Shaping a minibinder against a DUF2285 domain-containing protein

The surface this binder covers is built mostly from helices, with a patch of hydrophobic side chains bordered by acidic residues and arginines. It belongs to a DUF2285 domain-containing protein from Hyphomicrobiales, and the sequence here may be one domain of that protein. All structures are modeled, so read every effect on binding as a prediction, not a measurement.

Target sequence: MPKQPNSHIANAAPTSSVPTGYDEDRMLTYIRLLDASAEGTDWREVARIVLHIDPEREPERAFRAWATHLARARWMTRKRNELRQLHDEWWG

Starting minibinder, 63 residues: MKSKKSIELALYYLLYLKDRIKKLKKSGKNSKERIKKIYKKMEEVLKDYPEEVRKEFFKYILQ

The predicted pose of the binder on its target:
């Protein structure tokens, strides 16, 4: 089965102060993380279903990926508003 | 019910994808397969949302 670029999740999300190509490719993942967070879904299930990391085999990797990508998703919602004022260079 | 944050980010992403399609159509290159993949991404986003939210998204996307 060929691997899709959008299914590859880094062990930690970027910490760049600007959106990256990784973020562009992971926008659907971020949207789903925000929804799971709002629903109160257990982080282990989120890592398994959304990030495709087995939290029982790799608990530290799963938690780090979940926590950093969720934080990045929340940052993306705040940064989106700021980038509109700067002519949306990220979306440009 | 979906969160406001996810709805706002999803709308922004859908508008971004629409703009990519517009730019690809203007490029003059044969971009049919790329455009088809972008429509598939838009469908994946939309199917996570109930019909009433999808109708709101379409108000912005079809302008």
């Amino acid at each position: 089965m060929p691997k899709q670029p959008n299914s590859h999740i880094a062990n930690a999300a970027p910490t760049s102060s600007v959106p990256t190509g990784y973020d562009e490719d992971r926008m659907l993942t971020y949207i789903r993380l925000l929804d799971a967070s709002a629903e109160g879904t257990d982080w282990r299930e989120v890592a398994r279903i959304v990030l495709h990391i087995d939290p029982e085999r790799e608990p530290e990797r799963a938690f780090r990926a979940w926590a950093t990508h969720l934080a990045r998703a929340r940052w993306m919602t705040r940064k989106r508003n700021e980038l509109r004022q700067l002519h949306d260079e990220w979306w440009g | 019910m979906k969160s406001k944050k996810s709805i706002e980010l999803a709308l922004y992403y859908l508008l971004y994808l629409k703009d990519r399609i517009k730019k690809l159509k203007k490029s003059g290159k044969n971009s049919k397969e790329r455009i088809k993949k972008i429509y598939k991404k838009m469908e994946e986003v939309l199917k996570d949302y109930p019909e009433e939210v999808r109708k709101e998204f379409f108000k912005y996307i079809l302008q």

The binder's first helix supplies most of the starting interface. Its L9, A10 and Y13 cover the patch around target M27, I31 and M76, while its Y12 rests against target R80 and W91. Around them, binder K2 and S6 engage target D35, binder E8 pairs with target R80, and D48 on the binder's second helix pairs with target R32. Each mutant is made from, and compared with, the best design so far, called the template.

The first mutant is K5Y+L9W+Y12E, all in the first helix. K5 grazes target L34 and T77, L9 nestles among target M27, I31, M76 and T77, and Y12 lies against target R80 and W91. Predicted binding is far weaker, and the model cannot place the binder reliably. Tryptophan may crowd the leucine's site, or glutamate may remove useful nonpolar surface, but the effects cannot be separated.

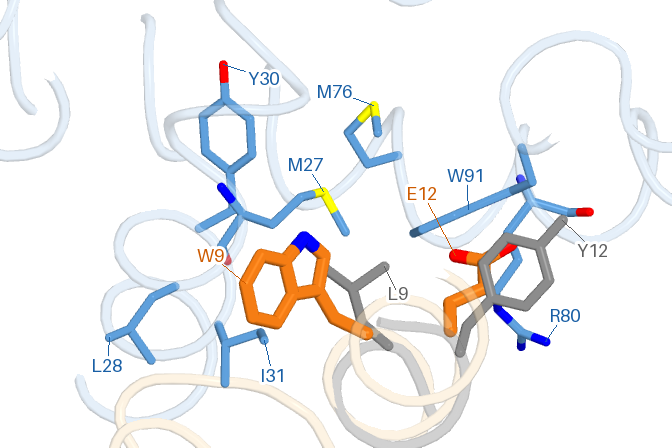
L9W and Y12E, laid onto the earlier pose near target M27, I31, R80 and W91, with old side chains gray, new ones orange and target residues blue. Each close-up shows one of several predicted models, with close polar atoms joined by dashes; the text follows the consensus of the predictions, so the two can differ.

S3T changes the binder's opening loop, where serine lightly touches target L34, D35 and A38. This mutant ranks higher and becomes the template. Threonine makes only light contact with target D35 and A38, so the contacts do not explain the gain. Its branched side chain might steady the loop.

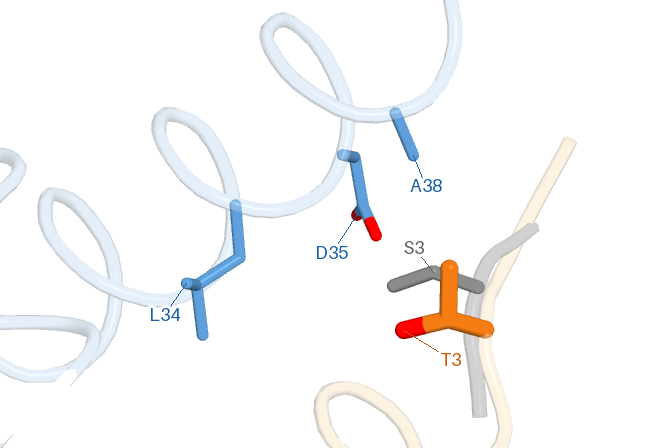
S3T beside target L34, D35 and A38.

Y13L replaces a first-helix tyrosine that leans on target M27 and hydrogen-bonds to the backbone of target E24. By the model, the mutant is much less likely to bind. No dependable pose emerges. Leucine is hydrophobic too, which suggests that this site needs something more, perhaps the reach and flat face of a ring.

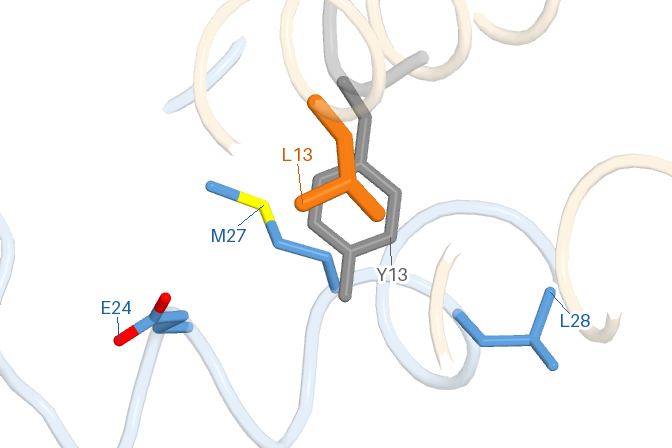
Y13L beside target E24, M27 and L28.

Y13L+S31A+K37E combines that replacement, facing target E24 and M27, with changes at binder S31 in a loop and K37 in the second helix, neither in steady contact with the target. It ranks far lower, again without a reliable pose. Y13L is enough to account for this, and the other replacements do not rescue it.

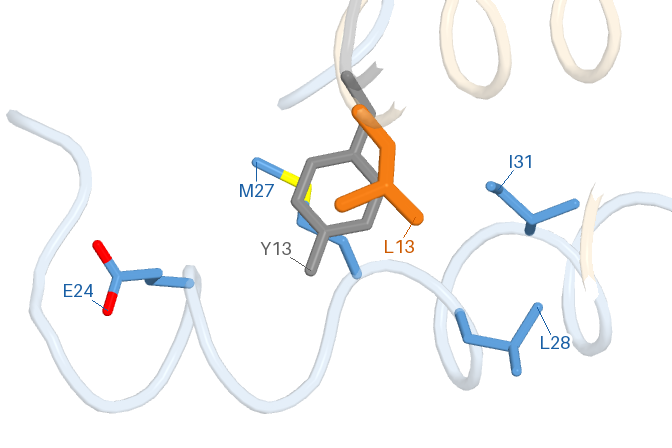
Y13L with target E24, M27, L28 and I31.

K5A+R20H+K37Y removes three positive charges. K5 brushes target T77, R20 in the first helix forms a salt bridge with target E24, and K37 has no steady partner. Predicted binding is essentially unchanged, so the template stays. The new contacts are all light: A5 with target R80, H20 with target E24, and Y37 with target N6 and D25. Either the salt bridge contributes little or the other changes offset its loss.

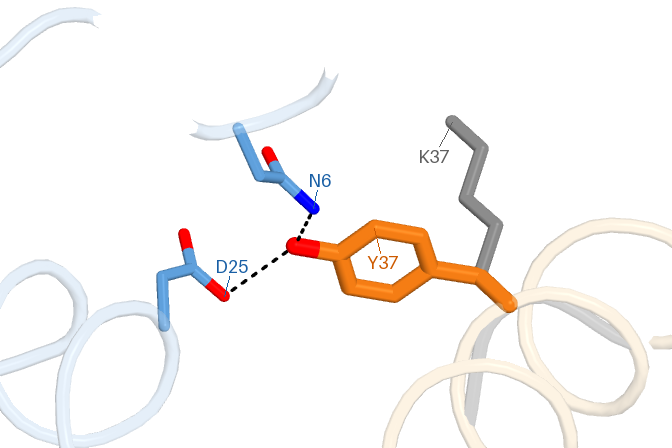
K37Y near target N6 and D25, with the old binder laid onto the new pose.

In K5R+E8V+A10E, the affected first-helix residues are K5 near target T77, E8 in its salt bridge with target R80, and A10, which just reaches target I31. Predicted binding is greatly reduced, and the binder's placement becomes uncertain. A charge beside hydrophobic target I31 is a plausible cause, though this mutant does not isolate it.

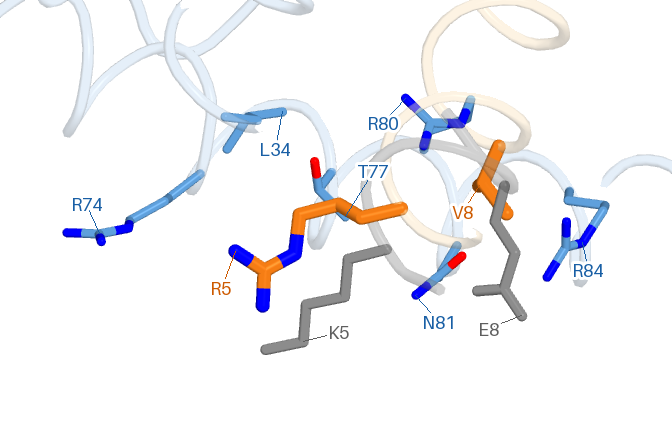
K5R and E8V near target L34, T77, R80 and R84.

E8W exchanges the glutamate paired with target R80 for the largest side chain. The replacement is predicted to diminish binding sharply, leaving no trustworthy pose. It both removes a charge and adds bulk, so the result need not mean that the salt bridge matters. The indole ring may simply not fit.

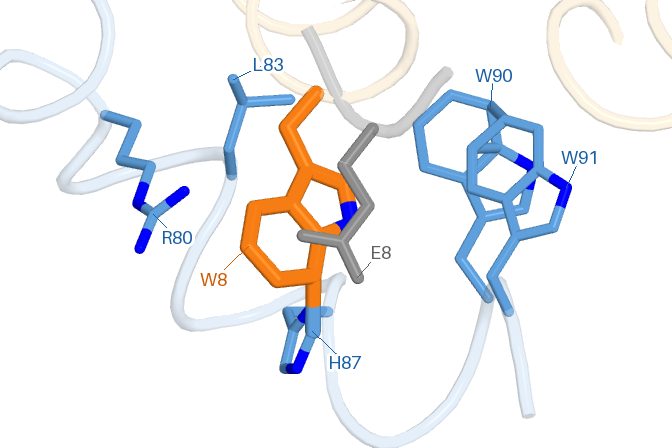
E8W with target R80, L83, H87 and W91.

M1Y+Y12Q+E44L spans three parts of the binder. M1 in the opening loop makes a backbone hydrogen bond to target E39. Y12 lies against target R80, R84 and W91, hydrogen-bonding to the last, and E44 in the second helix skims target L28 and R32. The mutant ranks lower. Y1 rests on target E39 and L44 keeps the same faint contacts, while Q12 only grazes target R80 and R84. Lost packing at position 12 is a reasonable suspect, but the other replacements may contribute.

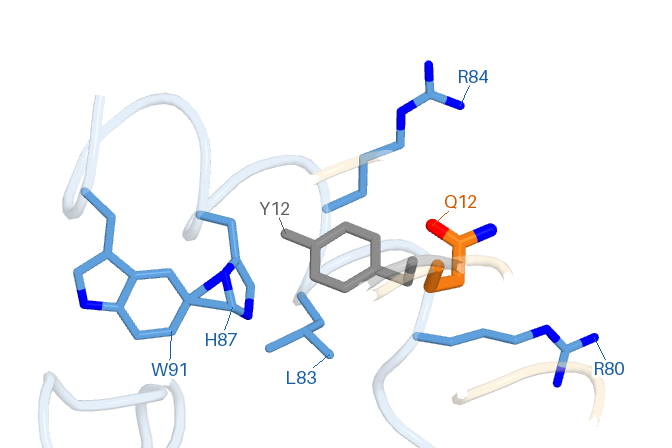
Y12Q among target R80, L83, R84 and W91.

E44Y changes only the glutamate that skims target L28 and R32. Predicted binding is weaker. Tyrosine touches those residues just as lightly, and elsewhere binder Y16 loses its contact with target W91. The ring seems to add no useful packing and may disturb how the binder sits.

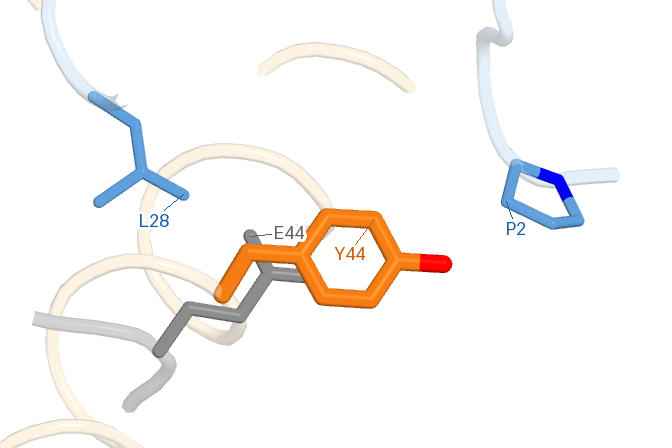
E44Y near target P2 and L28.

Y16M replaces a first-helix tyrosine that contacts target E24 and W91 and hydrogen-bonds to that glutamate. Predicted binding is improved, and Y16M joins S3T in the template. Methionine keeps only the packing against target E24, but other contacts appear: binder M1 meets target A38 and forms a backbone-to-backbone hydrogen bond with target D35, and binder L9 reaches target R80. A slimmer, flexible side chain may let the helix and loop settle more closely.

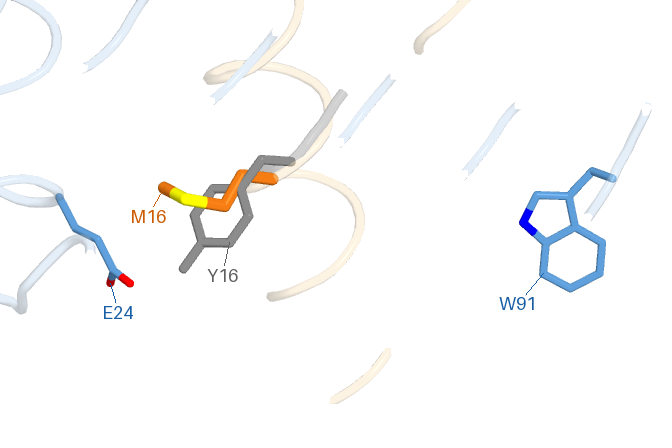
Y16M with target E24 and W91.

A10E now appears alone, at the alanine that lightly touches target I31. The mutant ranks far lower, with no reliable bound arrangement. Glutamate probably brings too much size and charge to a hydrophobic spot, where it would have to shed water without gaining a partner. This could also explain the result for K5R+E8V+A10E.

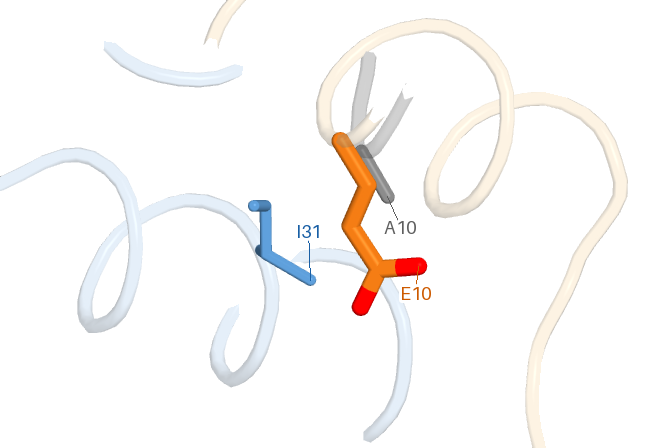
A10E beside target I31.

M1S+Y13F+D48E alters the opening loop and the first two helices. M1 contacts target A38 and E39, with backbone hydrogen bonds to target D35 and E39. Y13 leans on target M27, and D48 pairs with target R32. Together these replacements are predicted to boost binding greatly, and all three enter the template.

The pose shifts. S1 keeps the backbone bond to target E39, F13 reaches target M76 as well as M27, and E48 retains its salt bridge while lying against target L28 and R32. Binder T3 gains hydrogen bonds to target D35 and closer contact with target A38. In exchange, binder K2 loses its packing against target D35, and binder L9 leaves target M27 and I31. Dropping the hydroxyl may suit the ring to its nonpolar surroundings, and the longer acid may reach more comfortably, but no single replacement can take the credit.

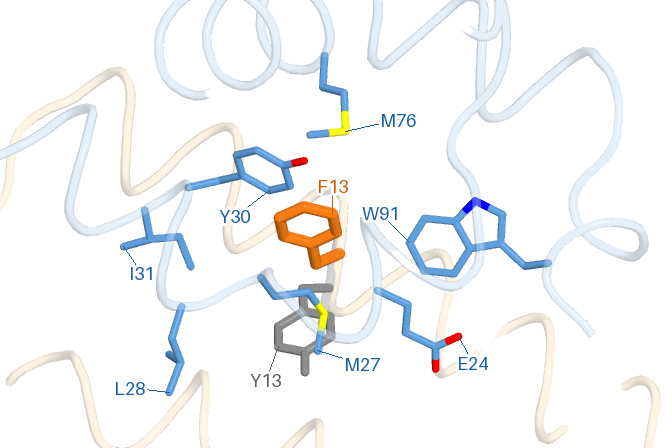
Y13F among target M27, Y30, I31 and M76.

Y12F removes the hydroxyl from a ring that now sits against target P19, R80, L83 and R84. The mutant ranks about level with the template and is not kept. Phenylalanine makes the same contacts, suggesting that the hydroxyl adds little in this pose.

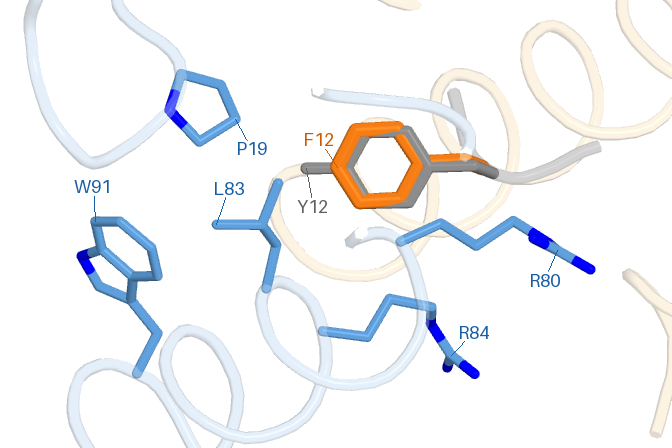
Y12F among target P19, R80, L83 and R84.

F13I puts a branched aliphatic side chain in place of the ring touching target M27 and M76. Predicted binding is much weaker. Isoleucine contacts target M27 and I31 but misses M76. Binder L9, A10 and L17 also lose their contacts with target A73, I31 and M27, respectively. Taken with Y13L, this suggests that an aromatic ring here helps seat the whole helix.

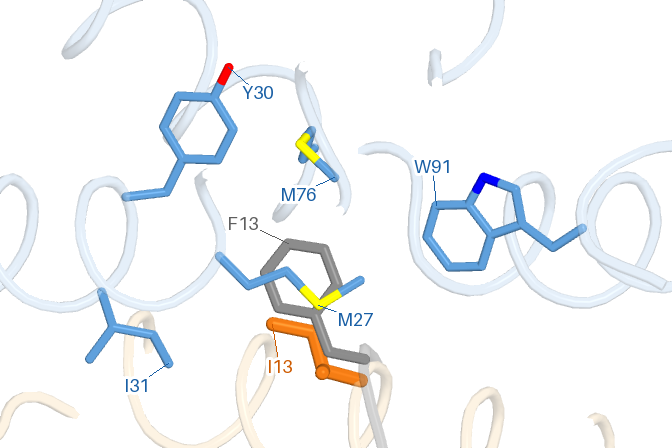
F13I among target M27, Y30, I31 and M76.

I61L lies in the binder's third helix, at a position with no steady target contact. Predicted binding is about the same, and the template keeps isoleucine. Leucine finds no partner on the target either, as expected for a conservative change away from the interface.

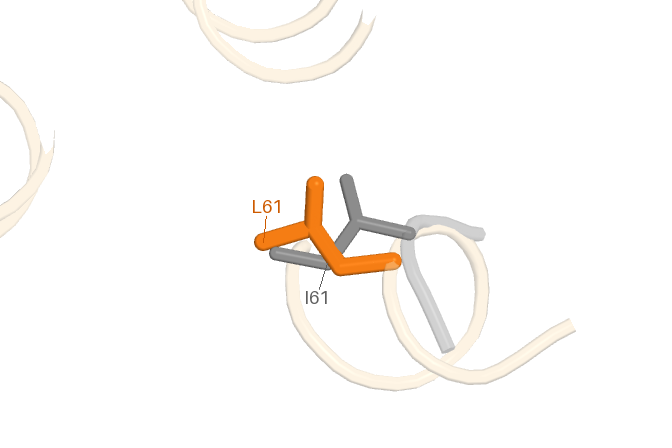
I61L, with no target residue close enough to be drawn.

E8A trims the glutamate that lies along target R80 and forms a salt bridge with it. By the model, this mutant is about as likely to bind as the template, which is retained. Alanine still touches target R80. Binder L9 loses contact with target A73, while binder D19 no longer sits close to the like charge of target D88. The salt bridge appears dispensable here, making bulk the likelier problem with E8W, although that mutant had an earlier template.

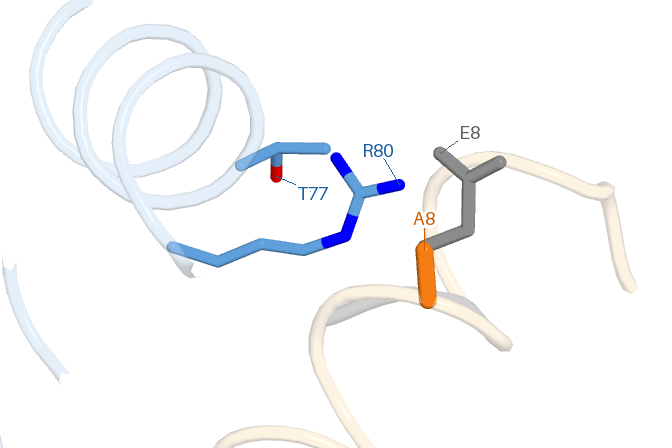
E8A beside target T77 and R80.

Y12L takes away the ring resting on target P19, R80, L83 and R84. Predicted binding holds roughly steady, and tyrosine stays in the template. Leucine preserves contact with both target arginines, binder M16 gains target W90, and binder D19 again moves clear of target D88. Arginine has a nonpolar stretch below its charged tip, which may be why leucine can substitute for a ring here.

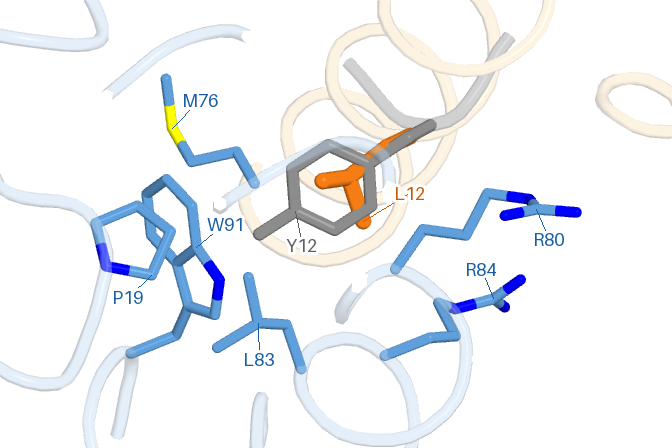
Y12L among target P19, R80, L83 and R84.

S1H+E8A+F13L changes the serine whose backbone bonds to target E39, the glutamate paired with target R80, and the ring against target M27 and M76. Predicted binding is reduced. H1 keeps the backbone bond and adds packing against target E39, but A8 has no steady contact and L13 holds only target M27. Binder L9 and K41 lose target A73 and M27, respectively, although the like-charge pairing of binder D19 with target D88 also disappears. Since E8A alone is neutral and other aliphatic replacements at position 13 rank lower, F13L is the likeliest cause, though it is not isolated.

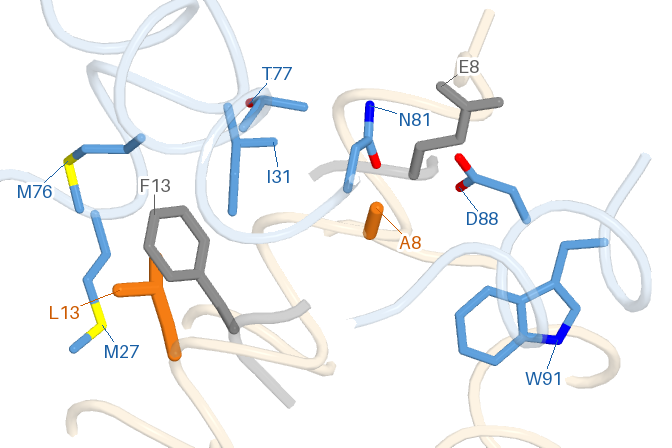
F13L and E8A with target M27, I31, M76 and T77.

The best design overall carries M1S+S3T+Y13F+Y16M+D48E. It ranks far higher than the starting binder, and its interface is modeled with confidence.

Final sequence: SKTKKSIELALYFLLMLKDRIKKLKKSGKNSKERIKKIYKKMEEVLKEYPEEVRKEFFKYILQ

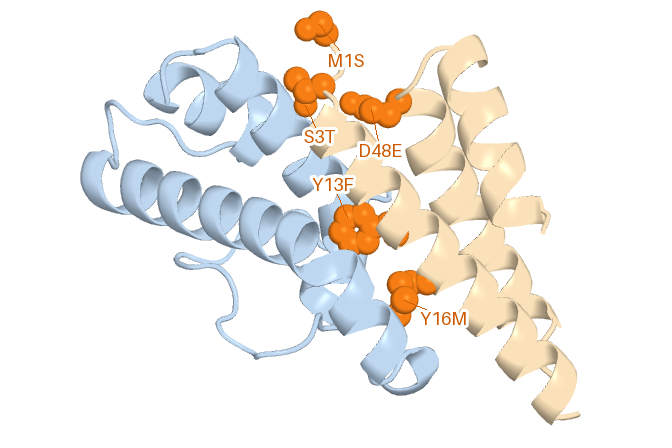
The whole final complex, with the target pale blue, the binder pale orange and the side chains that differ from the start as orange spheres.

Against this target, the predictions favor a helix with a closely fitted hydrophobic face. The clearest preference is an aromatic ring at binder position 13, where phenylalanine meets target M27 and M76. Beside it, the best design keeps L9 against target Y30, L34, A73 and M76, and a small alanine at position 10 against target I31. Position 12 is more permissive, accepting tyrosine, phenylalanine or leucine along target R80 and R84. At position 16, methionine is favored over tyrosine, perhaps indirectly.

Around that face, the favored design is polar. Its T3 and S6 hydrogen-bond to target D35, its K2 forms a salt bridge with the same residue, and its S1 backbone bonds to target E39. Binder E48 pairs with target R32, and binder R20 and K41 with target E24. Most of these contacts are not tested singly, and a salt bridge need not be essential, as the tolerance for alanine at position 8 suggests.

The predictions argue against leucine or isoleucine at binder position 13, glutamate at 10, tryptophan at 8 and tyrosine at 44. Tryptophan at 9 and glutamate or glutamine at 12 also deserve caution, though they appear only alongside other replacements.